Mutating an antibody Fv against a HicA family toxin

The starting design was an antibody Fv, modelled against a Spirochaetales HicA family toxin from a type II toxin-antitoxin system. Nobody measured binding here, and every structure and outcome is a computer prediction. Numbering is sequential along each chain.

Target: MPSKLTKLIQKMQSQPNNISFDELCYVLEHIGCVKHATGGSHFVFKIPNASLMLSVPKHKPVKATYIRQAFKIFSLEEKLDEED

Starting design: VH: EVKLHQSGAELVNPGASVKISCKAPGYTFTDDLMEWVKQRPGHGLEWIGEINTESGETNYNEKFKDKATFTADTSSNTAYMQLSSLTSDDSAVYYCAKDDFDYWGQGTTVTVSS VL: DIELTQSPSSMYASLGERVTITCKASQDLFNILNWFQQKPGKSPKTLIYHALWRHDGVPSRFSGSGSGQDYSLIISSLEFEDMGIYYCLQLYDKPKTFGGGTKLELK

The predicted pose of the binder on its target:
């Protein structure tokens, strides 16, 4: 039975144009990101004490390019393989 | 691809006002902010400000708050920038941009006669 | 206001040469920096967004690098069509600000 995290990562992979900001936040925060709002209308998701980060503009829905970036930056495909 | 179409060139007298339009595709018009930028030869690019095309909320660069006024009309998918009390310093090319500056309009040249 | 300092302000380069243009910010931008190309008589065209990511349709010879306050645009092998002016833009804080530009001319 896949976890909520695994189900959302699967949704991000299969439906990158249909991911809400809250869904993205859930995934990134559960893999260890801290969220930071900028004065320039962006959110920064950063793993503390690491170089891994993703910046996402305040746009609805979240553009697919940022979903694809999240996969590359945070190796989300490996999370799916680990749960199998 | 997002295509932004701006209104044509303007030749205007000092002290007058001008209103520049920027039309976006309806499917993206309210998805994000519309940005406005000024370009003068030898002075580079300057951010004038932005409008949330859904809510109408505006943010102006302090330098331009008394010069520029933004509006948006969702029924025509068109954003507008009005420039008031024109001087020779306002002669420039003006751009609209959307989607975090990923897409730019073709530019509108404003020339303020002396 | 966040200042962006581009270097060089202008340069000549040969076809096939590797070109590097830098943009130094007065504070950390958290990679919220875009690169644009403007050819003579044309509007700006986005090349790289958020420091590292190539925009759709941009040739693979263009890449971005950097973090924090120091960012670079790289053209791995210069082509004739790459002549023009290159700008960086920060979107981290308001007012949004541009670098002074780098004019790239064929040698």
């Amino acid at each position: 039975m896949p976890s909520k995290l695994t189900k959302l990562i699967q949704k991000m992979q299969s439906q990158p144009n249909n991911i809400s900001f809250d869904e993205l936040c859930y995934v990134l925060e559960h893999i260890g990101c801290v969220k930071h709002a900028t004065g320039g209308s962006h959110f920064v998701f950063k793993i503390p004490n690491a170089s891994l980060m993703l910046s996402v503009p305040k746009h609805k829905p979240v553009k697919a390019t940022y979903i694809r970036q999240a996969f590359k930056i945070f190796s989300l495909e490996e999370k799916l393989d680990e749960e199998d | 691809e997002v295509k932004l179409h701006q209104s044509g060139a303007e030749l205007v007298n000092p002290g007058a006002s001008v209103k520049i339009s920027c039309k976006a595709p309806g499917y993206t018009f309210t998805d994000d902010l519309m940005e406005w930028v000024k370009q003068r030869p030898g002075h580079g690019l300057e951010w004038i400000g932005e409008i949330n095309t859904e809510s109408g909320e505006t943010n102006y660069n302090e330098k331009f708050k008394d010069k520029a006024t933004f509006t948006a009309d969702t029924s025509s998918n068109t954003a507008y920038m009005q420039l008031s009390s024109l001087t020779s310093d306002d002669s420039a090319v003006y751009y609209c941009a959307k989607d975090d500056f990923d897409y730019w309009g073709q530019g509108t040249t404003v020339t303020v006669s002396s | 206001d966040i200042e962006l300092t581009q270097s060089p302000s202008s340069m000549y380069a040969s076809l096939g040469e590797r070109v590097t243009i830098t943009c130094k910010a007065s504070q950390d931008l958290f990679n919220i920096l875009n690169w644009f190309q403007q050819k003579p008589g044309k509007s700006p065209k986005t090349l790289i967004y958020h420091a590292l990511w190539r925009h759709d349709g941009v040739p693979s010879r263009f890449s971005g690098s950097g973090s924090g306050q120091d960012y670079s645009l790289i053209i791995s092998s210069l082509e004739f069509e790459d002549m023009g002016i290159y700008y960086c833009l920060q979107l981290y804080d308001k007012p949004k600000t541009f670098g002074g530009g780098t004019k790239l001319e064929l040698k």

The light chain covered the target's strands around H42, V44, M53 and S55, its T38 to S41 loop, and its helix from T65 to I73. The heavy chain met target H42, P57, H59, K60 and K63, entirely through acidic residues. Each design was compared with the best so far, called the reference, which was initially this Fv.

The first design changed L to I at light position 52 and scored level with the reference. Neither side chain held a steady target contact, and the mutation was not kept.

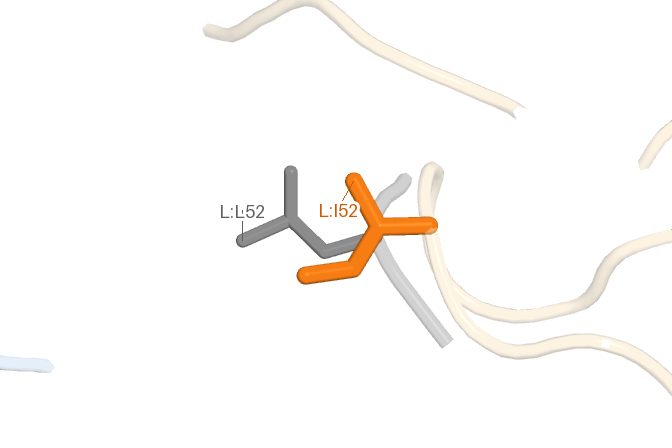
Light L to I at 52, with no target residue near enough to draw; close-ups show old side chains in gray, new in orange and target residues in blue. Only one of the repeated predictions is pictured each time, with dashes for its possible hydrogen bonds; the description keeps to bonds found in a majority of the models.

With I to L at light position 32, the score was again about unchanged. Both isomers rested on target H42 and S55. Light D93 gained contact with target G39, but other interactions went, including heavy D102's salt bridge to target K63. The reference stayed.

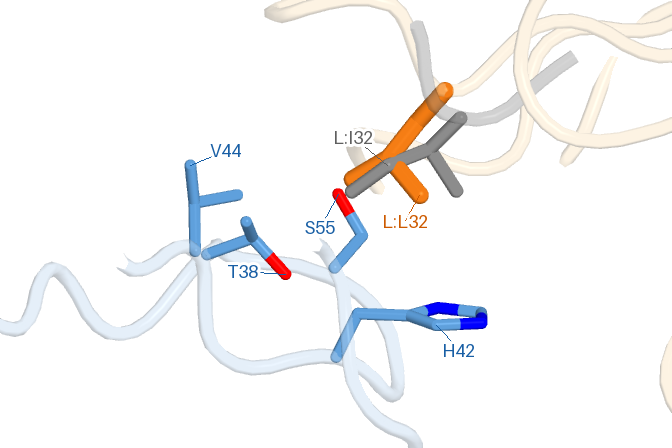
Light I to L at 32, with target T38, H42, V44 and S55.

Next came L to P at heavy position 33, D to N at light 93 and K to Y at light 94, which together scored above the reference and replaced it. Heavy P33 lay against target H59, where leucine had only grazed target S41. Light N93, unlike the loosely placed aspartate, hydrogen bonded to the backbone of target G39. Light Y94 gave up lysine's bond to target S41 but paired its backbone with G39. Glycines leave their backbone accessible, so a closer fit to this loop may have helped, though no mutation could be credited individually.

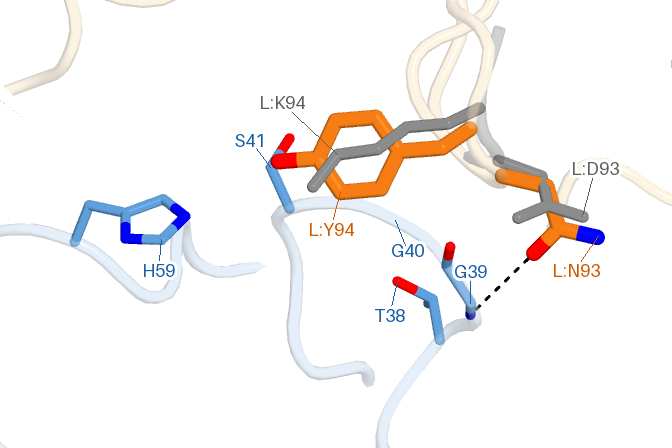
Light K to Y at 94 and D to N at 93, with target T38 to S41 and H59.

Combining D to W at heavy position 100 with Y to V at light 92 scored below the reference. Tryptophan lay against target S41, P57 and K60 but lost aspartate's hydrogen bond to H42. Valine kept the backbone bonds to target T38 and G40 without tyrosine's packing on T38. Either loss could have mattered.

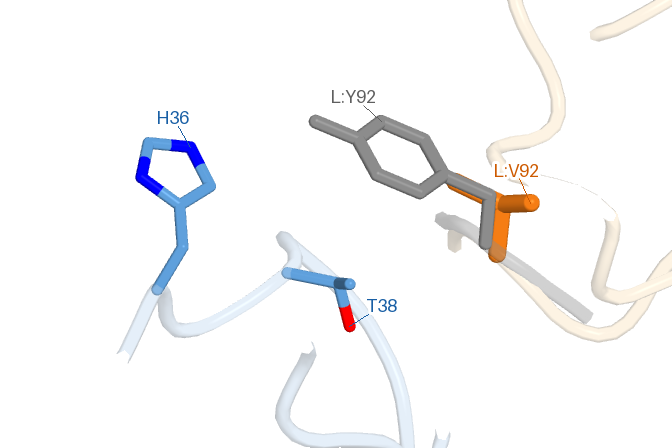
Light Y to V at 92, with target H36 and T38.

A design with D to E at heavy position 102, W to Y at light 53 and Y to N at light 92 fell far below the reference. Both acids only brushed target K63, and asparagine preserved tyrosine's main contacts, although neighbouring light N93 lost target G39. At light 53, tryptophan had spanned target Q69, K72 and I73, while the smaller ring reached only Q69, a plausible part of the cost.

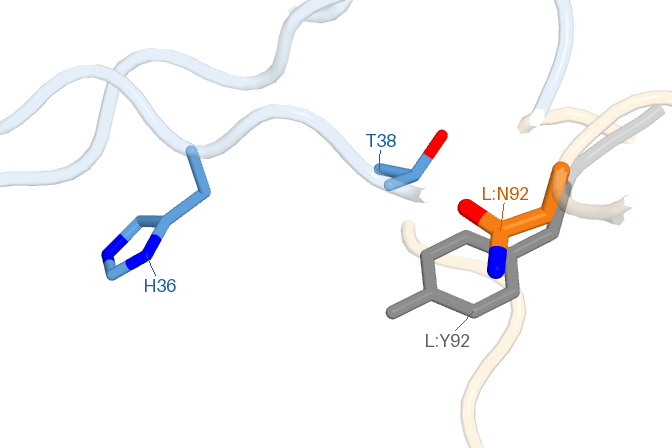
Light Y to N at 92, with target H36 and T38.

Changing D to G at heavy position 102 and F to M at light 30 scored above the reference, and both were carried forward. Glycine dropped a marginal contact with target K63, which now formed a salt bridge with heavy D32. Methionine lost a backbone bond to target S55 but lay on both V44 and M53, where phenylalanine had held only M53 in the reference. Its flexibility may have suited that hydrophobic patch. Light K96 also gained a bond to target S41.

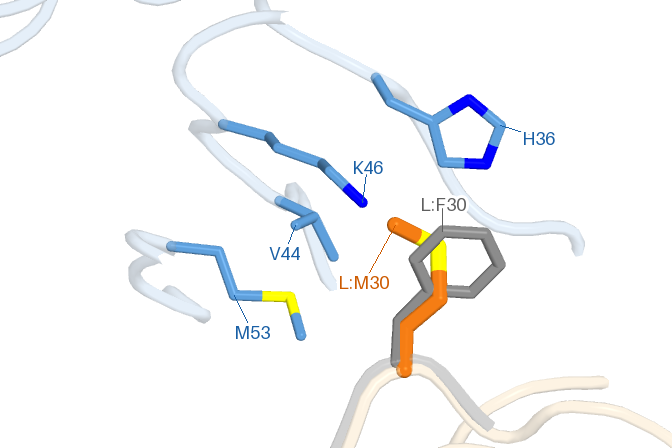
Light F to M at 30, with target H36, V44, K46 and M53.

The combination of D to T at heavy position 31, D to Y at heavy 32 and Y to R at light 92 came in below the new reference. Threonine lost a backbone bond to target H59, while arginine retained the contacts with target T38 and G40. Heavy Y32 touched more of the target, including P57 and P61, but could not form the salt bridge to K63, suggesting that charge mattered more than coverage there.

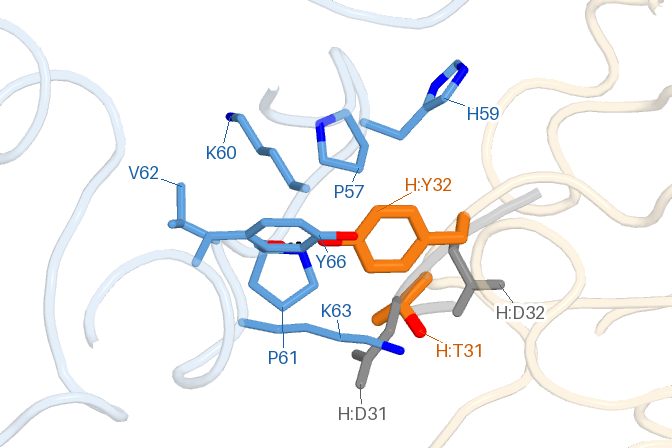
Heavy D to Y at 32 and D to T at 31, with target P57, H59 to K63, and Y66.

For T to P at heavy position 53, the score matched the reference fairly closely. Neither residue engaged the target steadily, and threonine was retained.

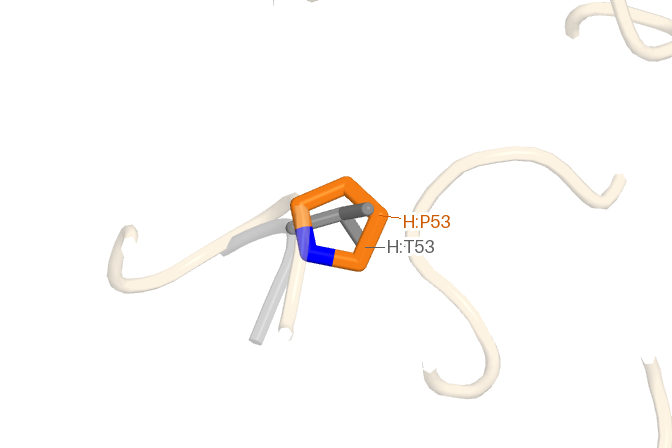
Heavy T to P at 53, with no target residue close enough to show.

Swapping Y to F at light position 49, in the framework, also scored about level and was not adopted. Removing the hydroxyl ended hydrogen bonds to target T65 and Q69. The ring settled on target Y66 and light W53 bonded to Q69, perhaps making up the difference.

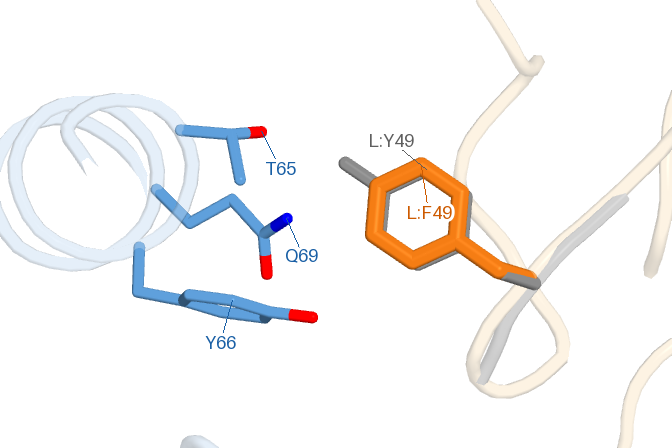
Light Y to F at 49, with target T65, Y66 and Q69.

Another design carried T to I at heavy position 30, D to Y at heavy 31 and N to G at light 93, and scored below the reference. Heavy 30 stayed at the fringe of target K60. Tyrosine kept target P61 but lost the H59 bond, and heavy D32's salt bridge disappeared. Glycine had no side chain to bond with target G39, so both target loops seemed less well held.

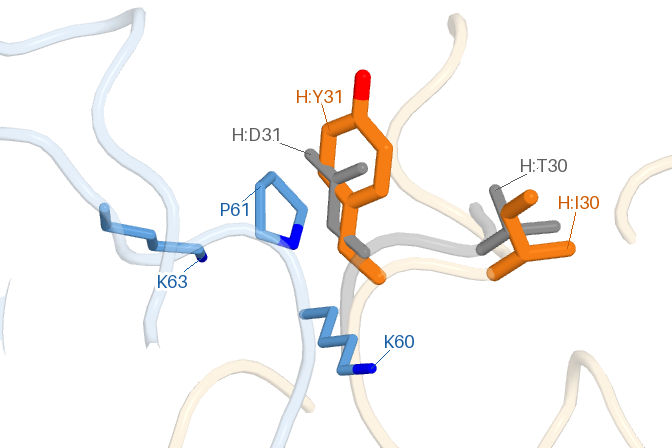
Heavy D to Y at 31 and T to I at 30, with target K60, P61 and K63.

Mutating T to N at heavy position 30, D to S at heavy 32 and Y to I at light 92 put the score far below the reference. Asparagine gained a backbone bond to target K63, but serine abandoned H59 and the K63 salt bridge for T65. Isoleucine reached target V44 and traded its backbone bonds with T38 and G40 for one with H42. These shifts suggested that the Fv sat differently on the target.

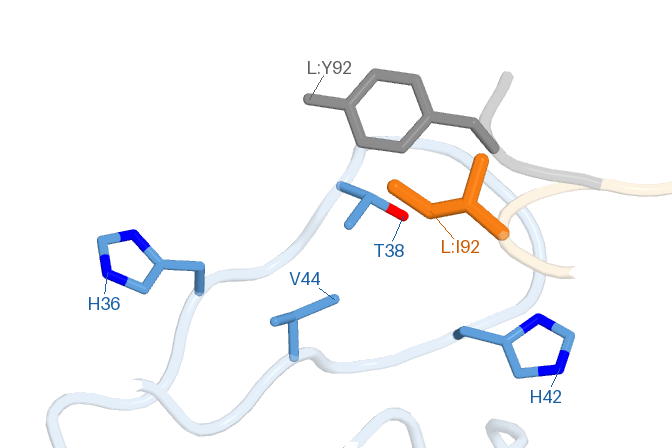
Light Y to I at 92, with target H36, T38, H42 and V44.

On its own, Y to I at light position 94 scored far below the reference. Tyrosine had covered target G40 and S41 and paired its backbone with G39, whereas isoleucine hardly reached the loop. Light K96 also lost target S41. A flat ring probably fitted the exposed backbone better than a short, beta-branched side chain.

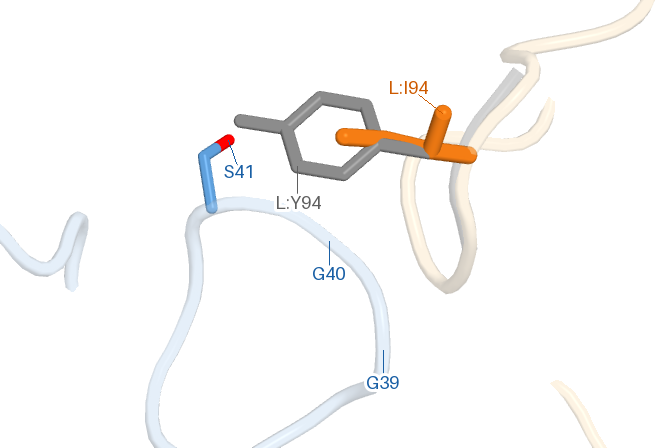
Light Y to I at 94, with target G39, G40 and S41.

Together, P to K at heavy position 33, I to L at light 32 and Y to L at light 94 scored below the reference. Lysine lost proline's contact with target H59. Light L32 kept target H42 and S55, while light L94 held G40 but neither S41 nor the G39 backbone bond, again consistent with a preference for the ring.

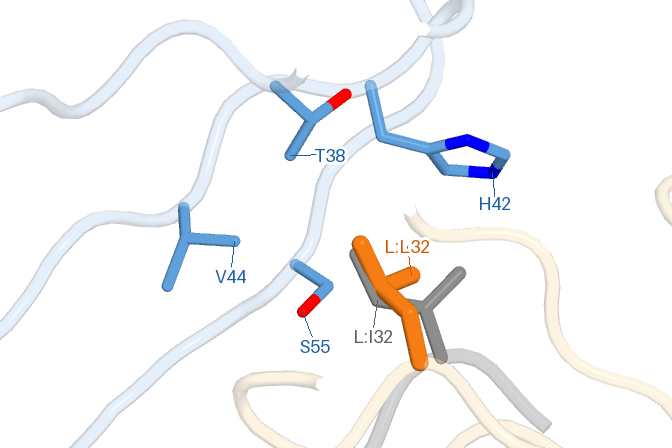
Light I to L at 32, beside target T38, H42, V44 and S55.

Pairing D to L at heavy position 31 with W to V at light 53 gave a score below the reference. Leucine stayed on target P61 without the backbone bond to H59. Valine only skimmed target Q69 and left K72 and I73, probably being too small to cover the helix.

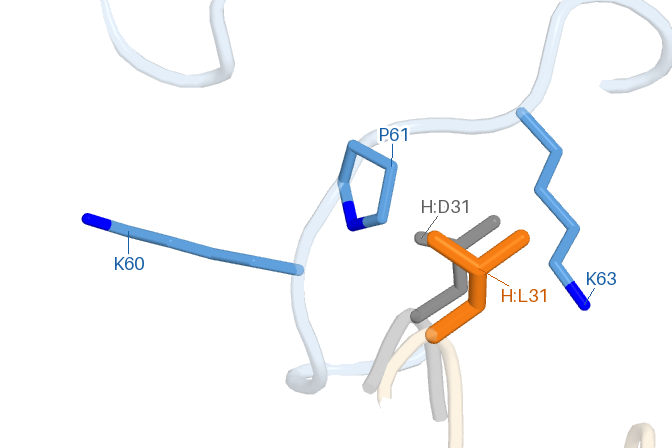
Heavy D to L at 31, with target K60, P61 and K63.

Tried alone on this reference, I to L at light position 32 scored above it and was kept. Its own partners remained target H42 and S55. Around it, heavy D100 packed against H42, light H50 lost its bond to H42, and light M30 moved from target M53 toward H36 and K46. These contacts did not clearly explain the gain, but the same mutation had been neutral in the starting Fv, so its value apparently depended on the other changes. The result also pointed to heavy K33, light L94 or both as the cost in the earlier triple mutant.

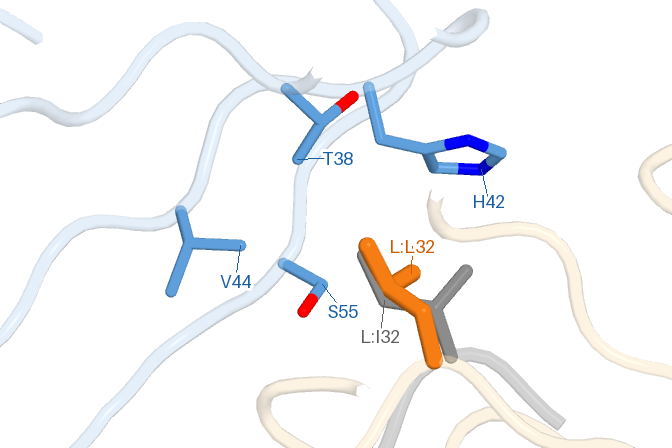
Light I to L at 32, among target T38, H42, V44 and S55.

With D to I at heavy position 32, L to S at light 32 and H to Q at light 50, the design landed far below the reference. Isoleucine still touched target H59 and K63, but the salt bridges to K63 from heavy 32 and heavy D99 both vanished. Serine bonded to target S55 instead of packing on H42 and S55, and glutamine left target Y66 while bonding to S55 and Q69. The new hydrogen bonds apparently could not repay the lost packing and charge pairing.

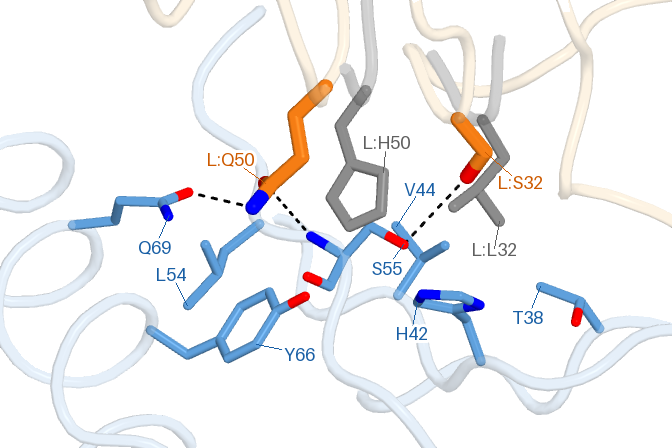
Light H to Q at 50 and L to S at 32, with target H42, S55, Y66, Q69 and neighbours.

The best design overall was therefore the reference that had gained light L32. It also carried heavy P33 and G102 and light M30, N93 and Y94, and it scored far above the start, with a confidently predicted interface.

Final design: VH: EVKLHQSGAELVNPGASVKISCKAPGYTFTDDPMEWVKQRPGHGLEWIGEINTESGETNYNEKFKDKATFTADTSSNTAYMQLSSLTSDDSAVYYCAKDDFGYWGQGTTVTVSS VL: DIELTQSPSSMYASLGERVTITCKASQDLMNLLNWFQQKPGKSPKTLIYHALWRHDGVPSRFSGSGSGQDYSLIISSLEFEDMGIYYCLQLYNYPKTFGGGTKLELK

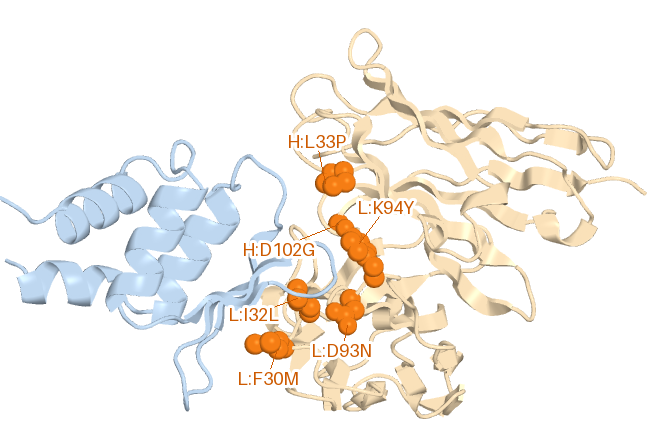
The whole final complex, with the target pale blue, the binder pale orange and side chains that differ from the start as orange spheres.

For this target, the predictions favored a close fit to its T38 to S41 loop, with tyrosine at light 94 and, less certainly, asparagine at light 93 and tyrosine at light 92. The target's strands suited hydrophobic side chains, with methionine at light 30 and, in this background, leucine at light 32. Its helix appeared to want the broad tryptophan at light 53, while the hydroxyl of light Y49 was dispensable. On the heavy chain, the favored arrangement had aspartates at 32 and 99 for target K63, aspartate at 100 for H42, and D31 and P33 beside H59.

The clearest thing to avoid was isoleucine at light 94. Designs that shrank light 53, replaced light Y92 or removed the acid at heavy 31, 32 or 100 also scored lower, though always with other mutations present, so those warnings were less firm.